User: The target is the exodeoxyribonuclease 7 small subunit from Actinomycetes: MSRSAPRATPPTEPAEAPAQQGDPVSYEAARDELADVVGRLEAGGLSLEESLTLWERGEHLAAVCTRLLAGARSRVEDVLARAEAADED

The starting nanobody, numbered sequentially, is: QVQLQESGGGLVQAGGSLRLSCAASGSTSSIKLMGWYRQAPGKEREQVAGILYTYLTRYADSVKGRFTISRDNDTVYLQMNSLKPEDTAVYYCAAGDGSSSWEEEDFDYWGQGTQVTVSS

Computed backbone of the complex, before any changes:
């Protein structure tokens, strides 16, 4: 089996992370914390250990965002399925 | 409108331990940074420890290895081990949405302080 090399998709590494204690509860909260983490990494002034901590957190938040978006897609698909069923009445 | 309520201060013998707690209440959703400051009589207030979100910590050199800051949602803790008489001070909880600078002005809210006294 081979890993394809798709250009813009990150499907093979942190595709989804399981929910953890203290994770943001909404996509918007996760996105906002991720943006803040990235901004702090870009601003500099961090020790190596601090930078690694923030980078690891950013990777996790990206995975949380992916999980929450997948959940939102499933809900939209479910709503569309119910709307289709109702029209058949 | 955030209120900070400290607890856990007191009198302890040198070499002992104390755990401070600080609960934030009110409009806490914007708090990114929490921390502890202390002020001994006749001295300027100094930073002891800070924590960004729940996972990025900084400490004053004088307390590294002895004190541990941690945070669970809107409550921040300071575990103080191997206490010395020099640690005697009023300890203040602080919170804000500040920048990465961790400067005193990045903290918008302050507690009333809790006395820690370490006797020799």
């Amino acid at each position: 089996m081979s890993r394809s090399a798709p250009r813009a998709t990150p499907p093979t590494e942190p595709a989804e992370a399981p929910a953890q204690q203290g994770d943001p509860v909404s996509y918007e909260a996760a996105r906002d914390e991720l943006a803040d983490v990235v901004g702090r990494l870009e601003a500099g002034g961090l020790s190596l250990e601090e930078s690694l901590t923030l980078w690891e957190r950013g990777e996790h938040l990206a995975a949380v965002c992916t999980r929450l978006l997948a959940g939102a897609r499933s809900r939209v698909e479910d709503v569309l399925a119910r709307a289709e069923a109702a029209d058949e009445d | 409108q955030v209120q900070l309520q400290e607890s856990g201060g007191g009198l302890v013998q040198a070499g002992g331990s104390l755990r401070l707690s600080c609960a934030a209440s009110g409009s806490t959703s914007s708090i990114k940074l929490m921390g502890w400051y202390r002020q001994a009589p006749g001295k300027e207030r100094e930073q002891v420890a800070g924590i960004l979100y729940t996972y990025l910590t900084r400490y004053a050199d004088s307390v590294k290895g002895r004190f541990t800051i941690s945070r669970d949602n809107d409550t921040v803790y300071l575990q103080m081990n191997s206490l010395k008489p020099e640690d005697t001070a009023v300890y203040y909880c602080a919170a804000g949405d500040g920048s990465s600078s961790w400067e005193e002005e990045d903290f918008d809210y302050w507690g009333q302080g809790t006395q820690v006294t370490v006797s020799s």

Model: All structures and binding effects here are computed, not measured.

User: What do S99T and S100R do in the binder's CDR3?

Model: The modelled interface improves, and this design becomes the parent sequence. T99 trades serine's backbone hydrogen bond to target R40 for packing against target D36. S100 only grazed R40, whereas the longer R100 lies against target G39 and A43 and bonds to R40 through its backbone. The added packing may outweigh the loss of binder G98's bond to R40, though neither change is tested alone.

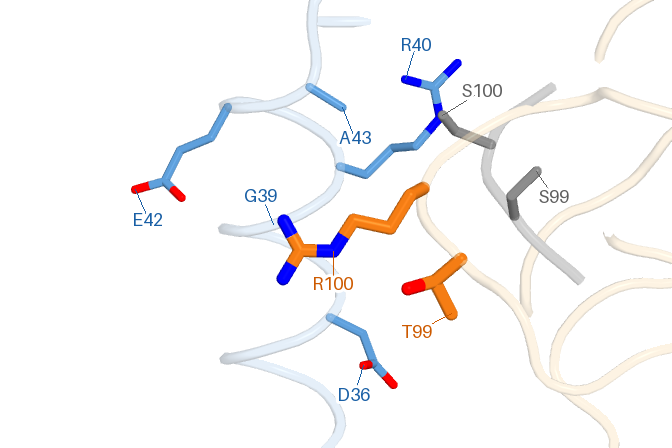
S99T and S100R near target D36, G39, R40 and A43, with old side chains gray, new ones orange and target residues blue. Throughout, dashed lines are the polar contacts of just the one model drawn; the text follows the consensus of the predictions, so the two can differ.

User: What about L52F in CDR2, with G98S and D106Y in CDR3?

Model: Predicted binding is about the same, so the parent sequence stays. Leucine packed only on target R40, while the larger F52 also reaches D36 and L54. Binder Y55 gains contact with L54, but binder R100 leaves G39, perhaps cancelling the benefit. Positions 98 and 106 make no lasting contact before or after.

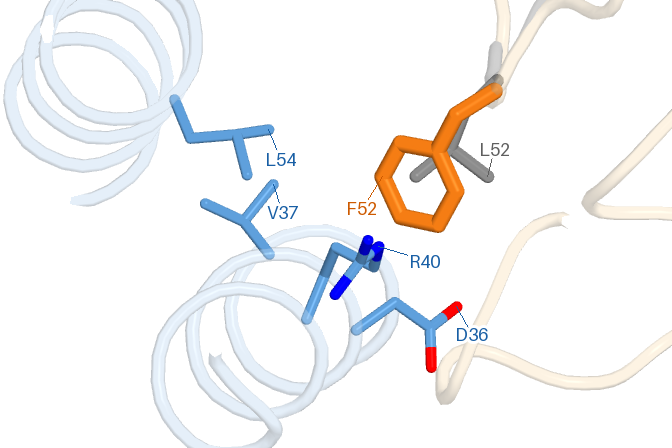
L52F beside target D36, V37, R40 and L54.

User: How does Y53S in CDR2 fare with S101D in CDR3?

Model: The pair is predicted to impair binding severely, leaving no reliable placement on the target. Binder Y53 packed against target E33 and D36 and hydrogen-bonded to D36, while S101 merely brushed R40. Serine keeps a hydroxyl but probably lacks the reach and surface to replace the ring.

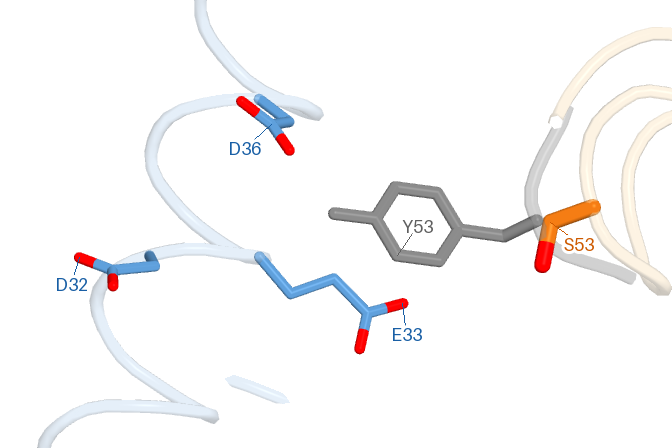
Y53S beside target D32, E33 and D36.

User: And L52F with only G98S?

Model: The modelled interface is no better or worse overall, and neither change is kept. F52 again extends from target R40 to D36 and L54, while binder R100 loses G39. Leaving out D106Y makes little apparent difference.

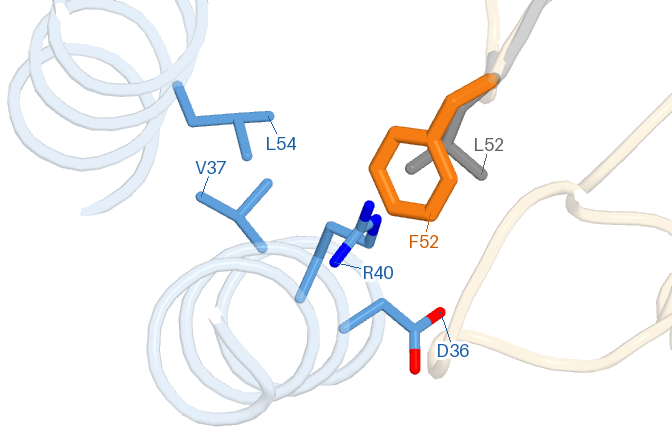
L52F among target D36, V37, R40 and L54.

User: What happens with Y53S and Y55R, both in CDR2?

Model: The modelled interface deteriorates sharply, and the binder's position becomes uncertain. Besides Y53's hold on target E33 and D36, the parent sequence has Y55 hydrogen-bonding to E33 and packing on E33 and R57. Arginine could in principle pair with E33, but it would also bring positive charge near R57.

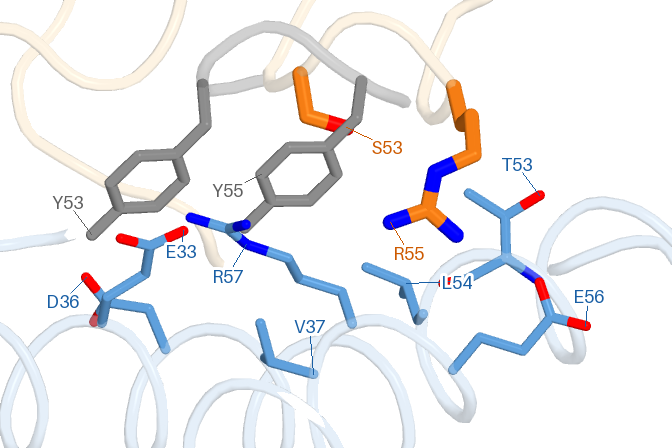
Y53S and Y55R overlaid on the parent's pose, near target E33, D36, L54 and R57.

User: Next is Y53G with R58K in CDR2 and T99V in CDR3.

Model: This is computed to be highly unfavorable, with no dependable binding arrangement. Glycine removes the ring that lay on target E33 and D36. Binder R58, though near the like-charged target R40, formed a salt bridge with E50 and a hydrogen bond to G45's backbone, which lysine may not reproduce. Valine removes the hydroxyl from T99, which packed on D36. Any of these could contribute.

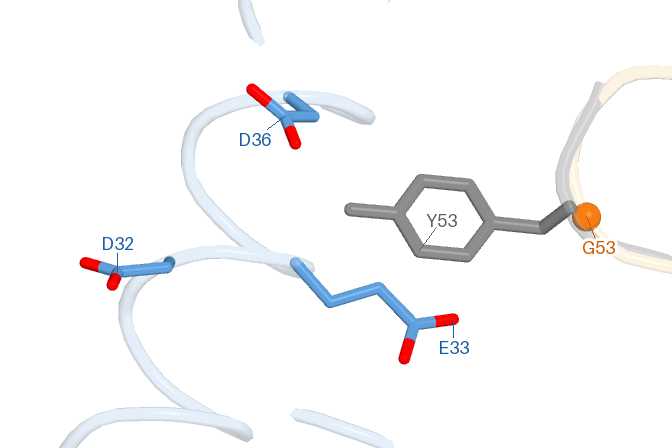
Y53G overlaid on the parent's pose, near target D32, E33 and D36.

User: What about Y55W, T99S and S101D?

Model: Together they are predicted to impair binding greatly, and no convincing complex emerges. Tryptophan is aromatic, but bulkier than Y55 and without the hydroxyl suited to target E33. S99 gives up a methyl group beside target D36, and D101 adds charge at the edge of the site.

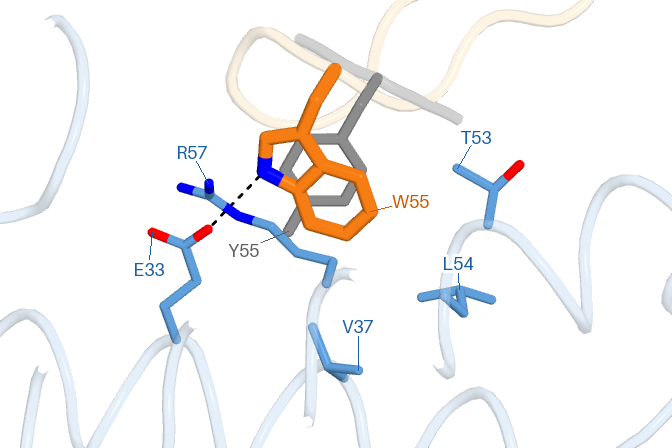
Y55W near target E33, V37, L54 and R57.

User: And Y55V with S101G?

Model: The modelled interface deteriorates badly, with no trustworthy docking. Valine cannot hydrogen-bond to target E33 and is probably too short to span E33 and R57. Since binder S101 hardly met the target, the missing tyrosine is the likelier cause.

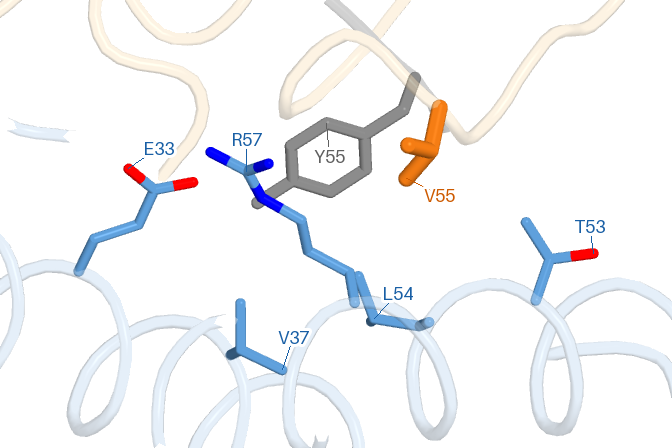
Y55V near target E33, V37, L54 and R57.

User: How do Y55N and R58W turn out?

Model: They are computed to be strongly unfavorable, and the binder finds no clear position. Asparagine can donate hydrogen bonds but lacks Y55's reach toward target E33 and its broad face against R57. Tryptophan at 58 cannot form the salt bridge with target E50.

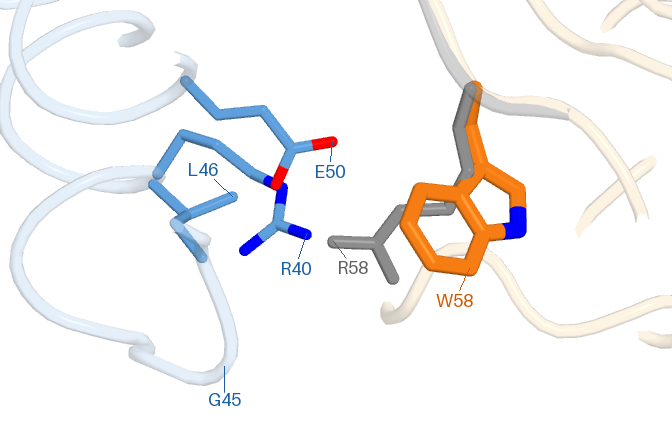
R58W overlaid on the parent's pose, near target R40, G45, L46 and E50.

User: What if Y55W comes with W102F in CDR3?

Model: A large impairment of binding is predicted, again without a reliable pose. Binder W102 only skimmed target R40, although it might help shape its loop. Both designs containing Y55W fare poorly, suggesting that a bigger ring does not replace tyrosine's fit at target E33 and R57.

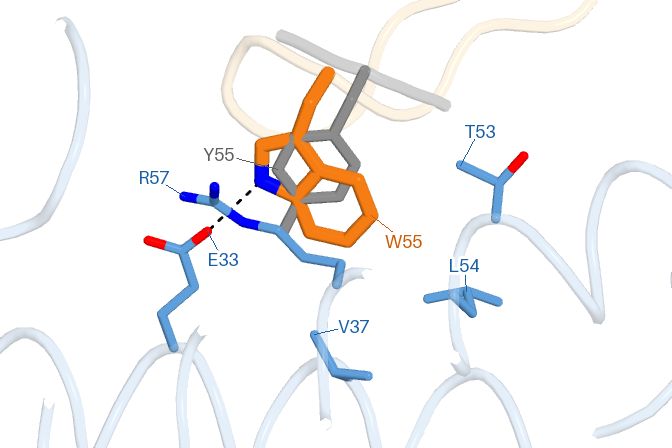
Y55W beside target E33, T53, L54 and R57.

User: What do Y55F, L56V and R58K do to CDR2?

Model: The modelled interface deteriorates steeply, leaving the binding geometry unresolved. Each change is conservative, yet phenylalanine drops the hydroxyl facing target E33, valine shortens a leucine that packed on E50, T53 and L54, and lysine alters E50's salt-bridge partner. Their effects cannot be separated.

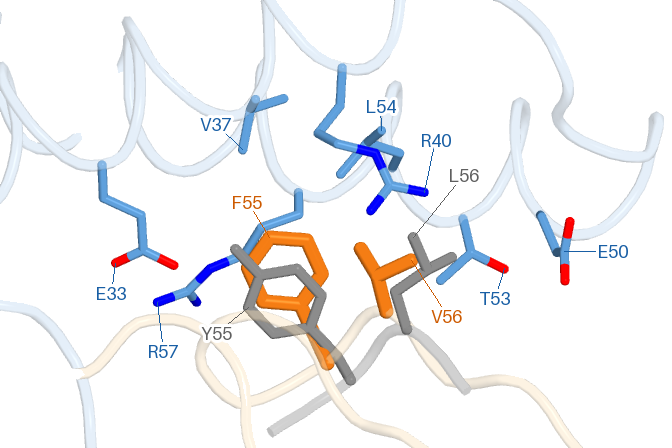
Y55F and L56V near target E33, E50, T53, L54 and R57.

User: And L52F with E103D in CDR3?

Model: This pair is predicted to improve binding and forms the new parent sequence. F52 packs on target D36 and the hydrophobic L54, where leucine packed on R40. Position 103 has no persistent contact with either side chain. Because L52F gave no net gain in its earlier combinations, the ring alone cannot be credited, and E103D may act indirectly.

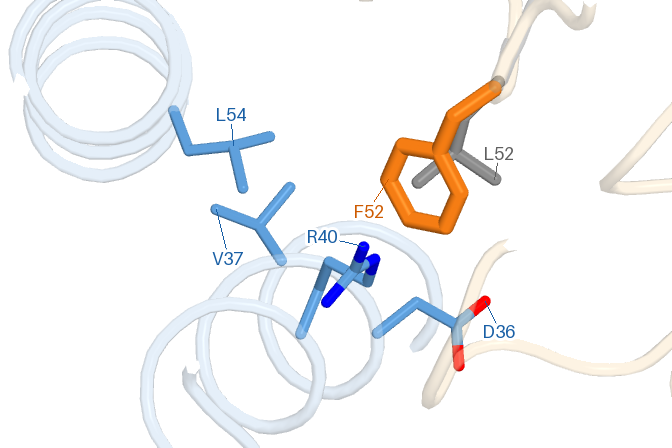
L52F facing target D36, V37, R40 and L54.

User: What about T54S in CDR2 with S101G?

Model: The result is computed to be unfavorable, so neither is adopted. Binder position 54 makes no stable contact either way, and 101 still just brushes target R40. However, neighboring R100 loses its packing on target G39 and its hydrogen bonds with G39 and R40, possibly because the loop loosens.

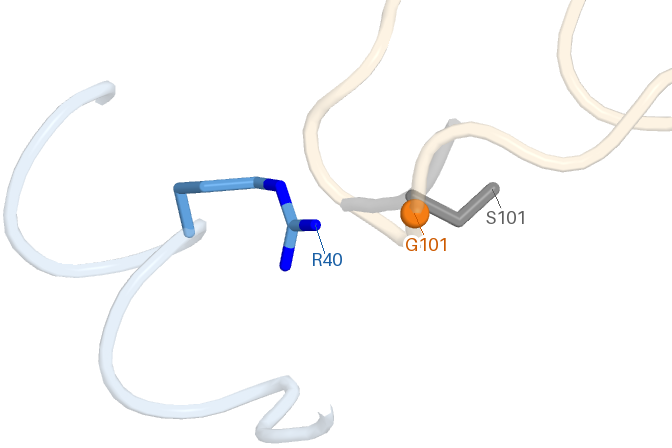
S101G beside target R40.

User: How does Y53H fare with S101I?

Model: The modelled interface deteriorates, and the parent sequence stands. Histidine preserves tyrosine's packing on target E33 and D36 and the hydrogen bond to D36, but the binder shifts. I101 loses serine's faint touch on R40, binder T99 swaps D36 packing for a backbone bond to R40, and R100 comes off G39. Either change could drive this rearrangement.

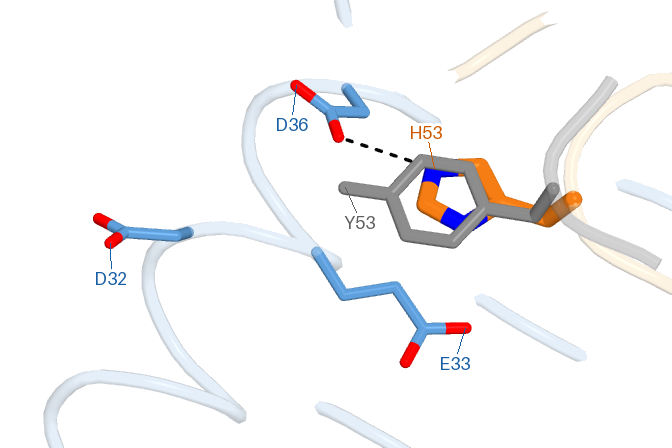
Y53H beside target D32, E33 and D36.

User: What do G98S, S101G and D106Y do together?

Model: The modelled interface improves, and all three enter the parent sequence. Positions 98 and 106 still make no lasting contact, and G101 grazes target R40 as serine did. Binder T99 gains packing on R40, while L56 loses target T53 and R100 loses G39. These contacts do not clearly explain the gain, which may reflect the shape of CDR3.

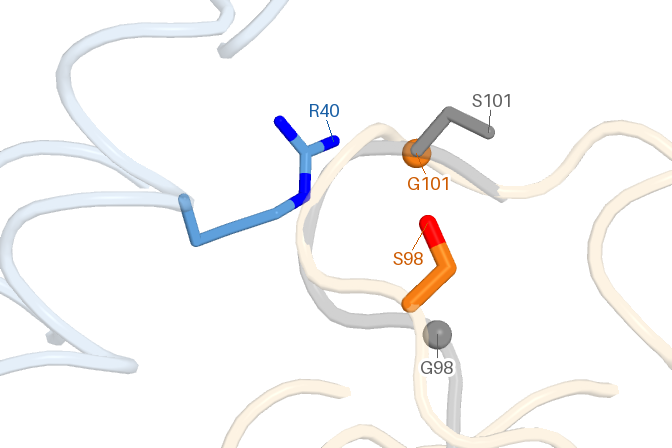
G98S and S101G near target R40.

User: And R100Y with G101N?

Model: They are predicted to impair binding heavily and are not kept. R100 only lightly touched target R40 and A43, while Y100 makes a backbone hydrogen bond to R40 and N101 stays marginal. Binder F52, L56 and R58 gain contacts with target V37, T53 and G45, respectively, but T99 loses its packing on R40. That loss may matter, as may removing a positive charge near an acidic target.

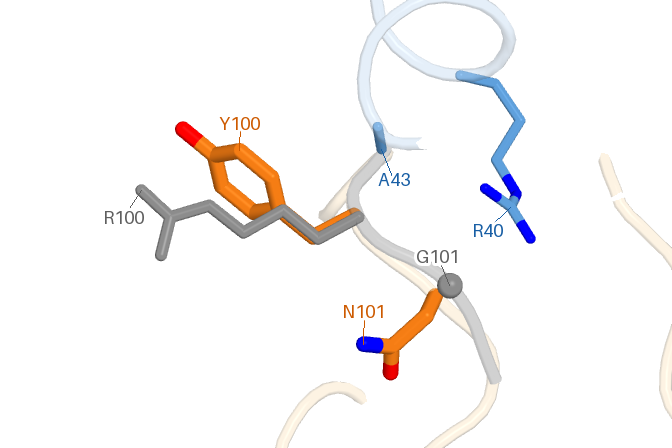
R100Y and G101N near target R40 and A43.

User: What happens with F52L and G101T?

Model: This design is computed to be very unfavorable, so the parent sequence remains. Leucine keeps target R40 but gives up the ring's contacts with D36 and L54. T101 loses glycine's light touch on R40, and binder T99 again stops packing there. Both the smaller side chain at 52 and a stiffer loop could contribute.

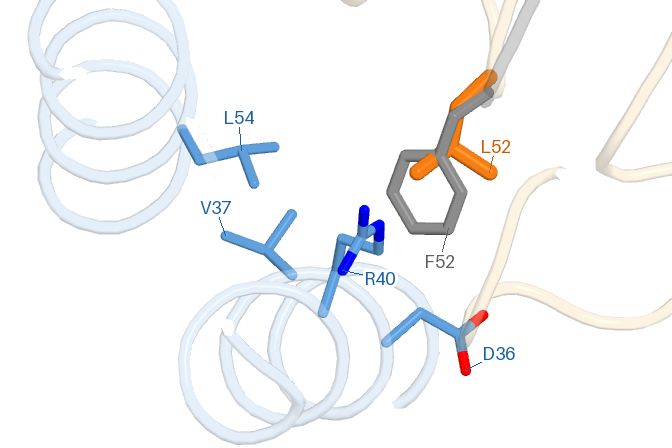
F52L beside target D36, V37, R40 and L54.

User: Which design is best overall, and what does this target want?

Model: The best carries L52F, G98S, S99T, S100R, S101G, E103D and D106Y. It has a confidently modelled interface and is predicted to bind far better than the start: QVQLQESGGGLVQAGGSLRLSCAASGSTSSIKLMGWYRQAPGKEREQVAGIFYTYLTRYADSVKGRFTISRDNDTVYLQMNSLKPEDTAVYYCAAGDSTRGWDEEYFDYWGQGTQVTVSS

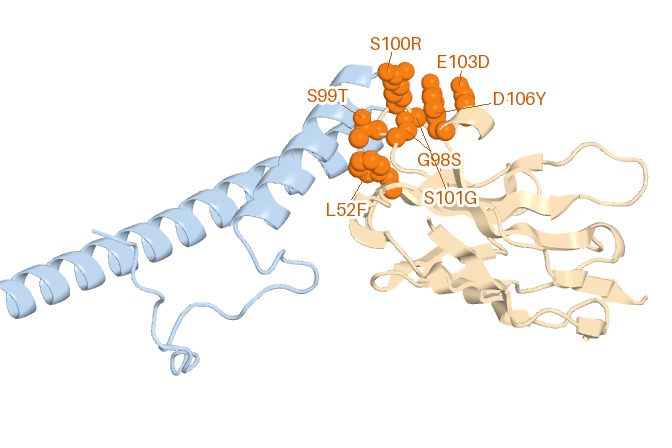
The final complex, with the target pale blue, the binder pale orange and changed side chains as orange spheres.

The predictions favor a binder that covers the target's helical face mainly with CDR2. Tyrosines at 53 and 55 combine packing with hydrogen bonds to target D36 and E33, respectively, and Y55 also lies against V37, L54 and R57. Phenylalanine at 52 spans target D36, R40 and L54, and leucine at 56 covers E50 and L54. In CDR1, K32 supplies a positive partner for D36, though it is never varied.

In CDR3, the best design has T99 packed against target D36 and R40, followed by arginine and a flexible glycine. The predictions argue against replacing either tyrosine or R58, putting larger residues at 101, or pulling T99 away from R40, with the caution that each of these is seen only alongside other changes.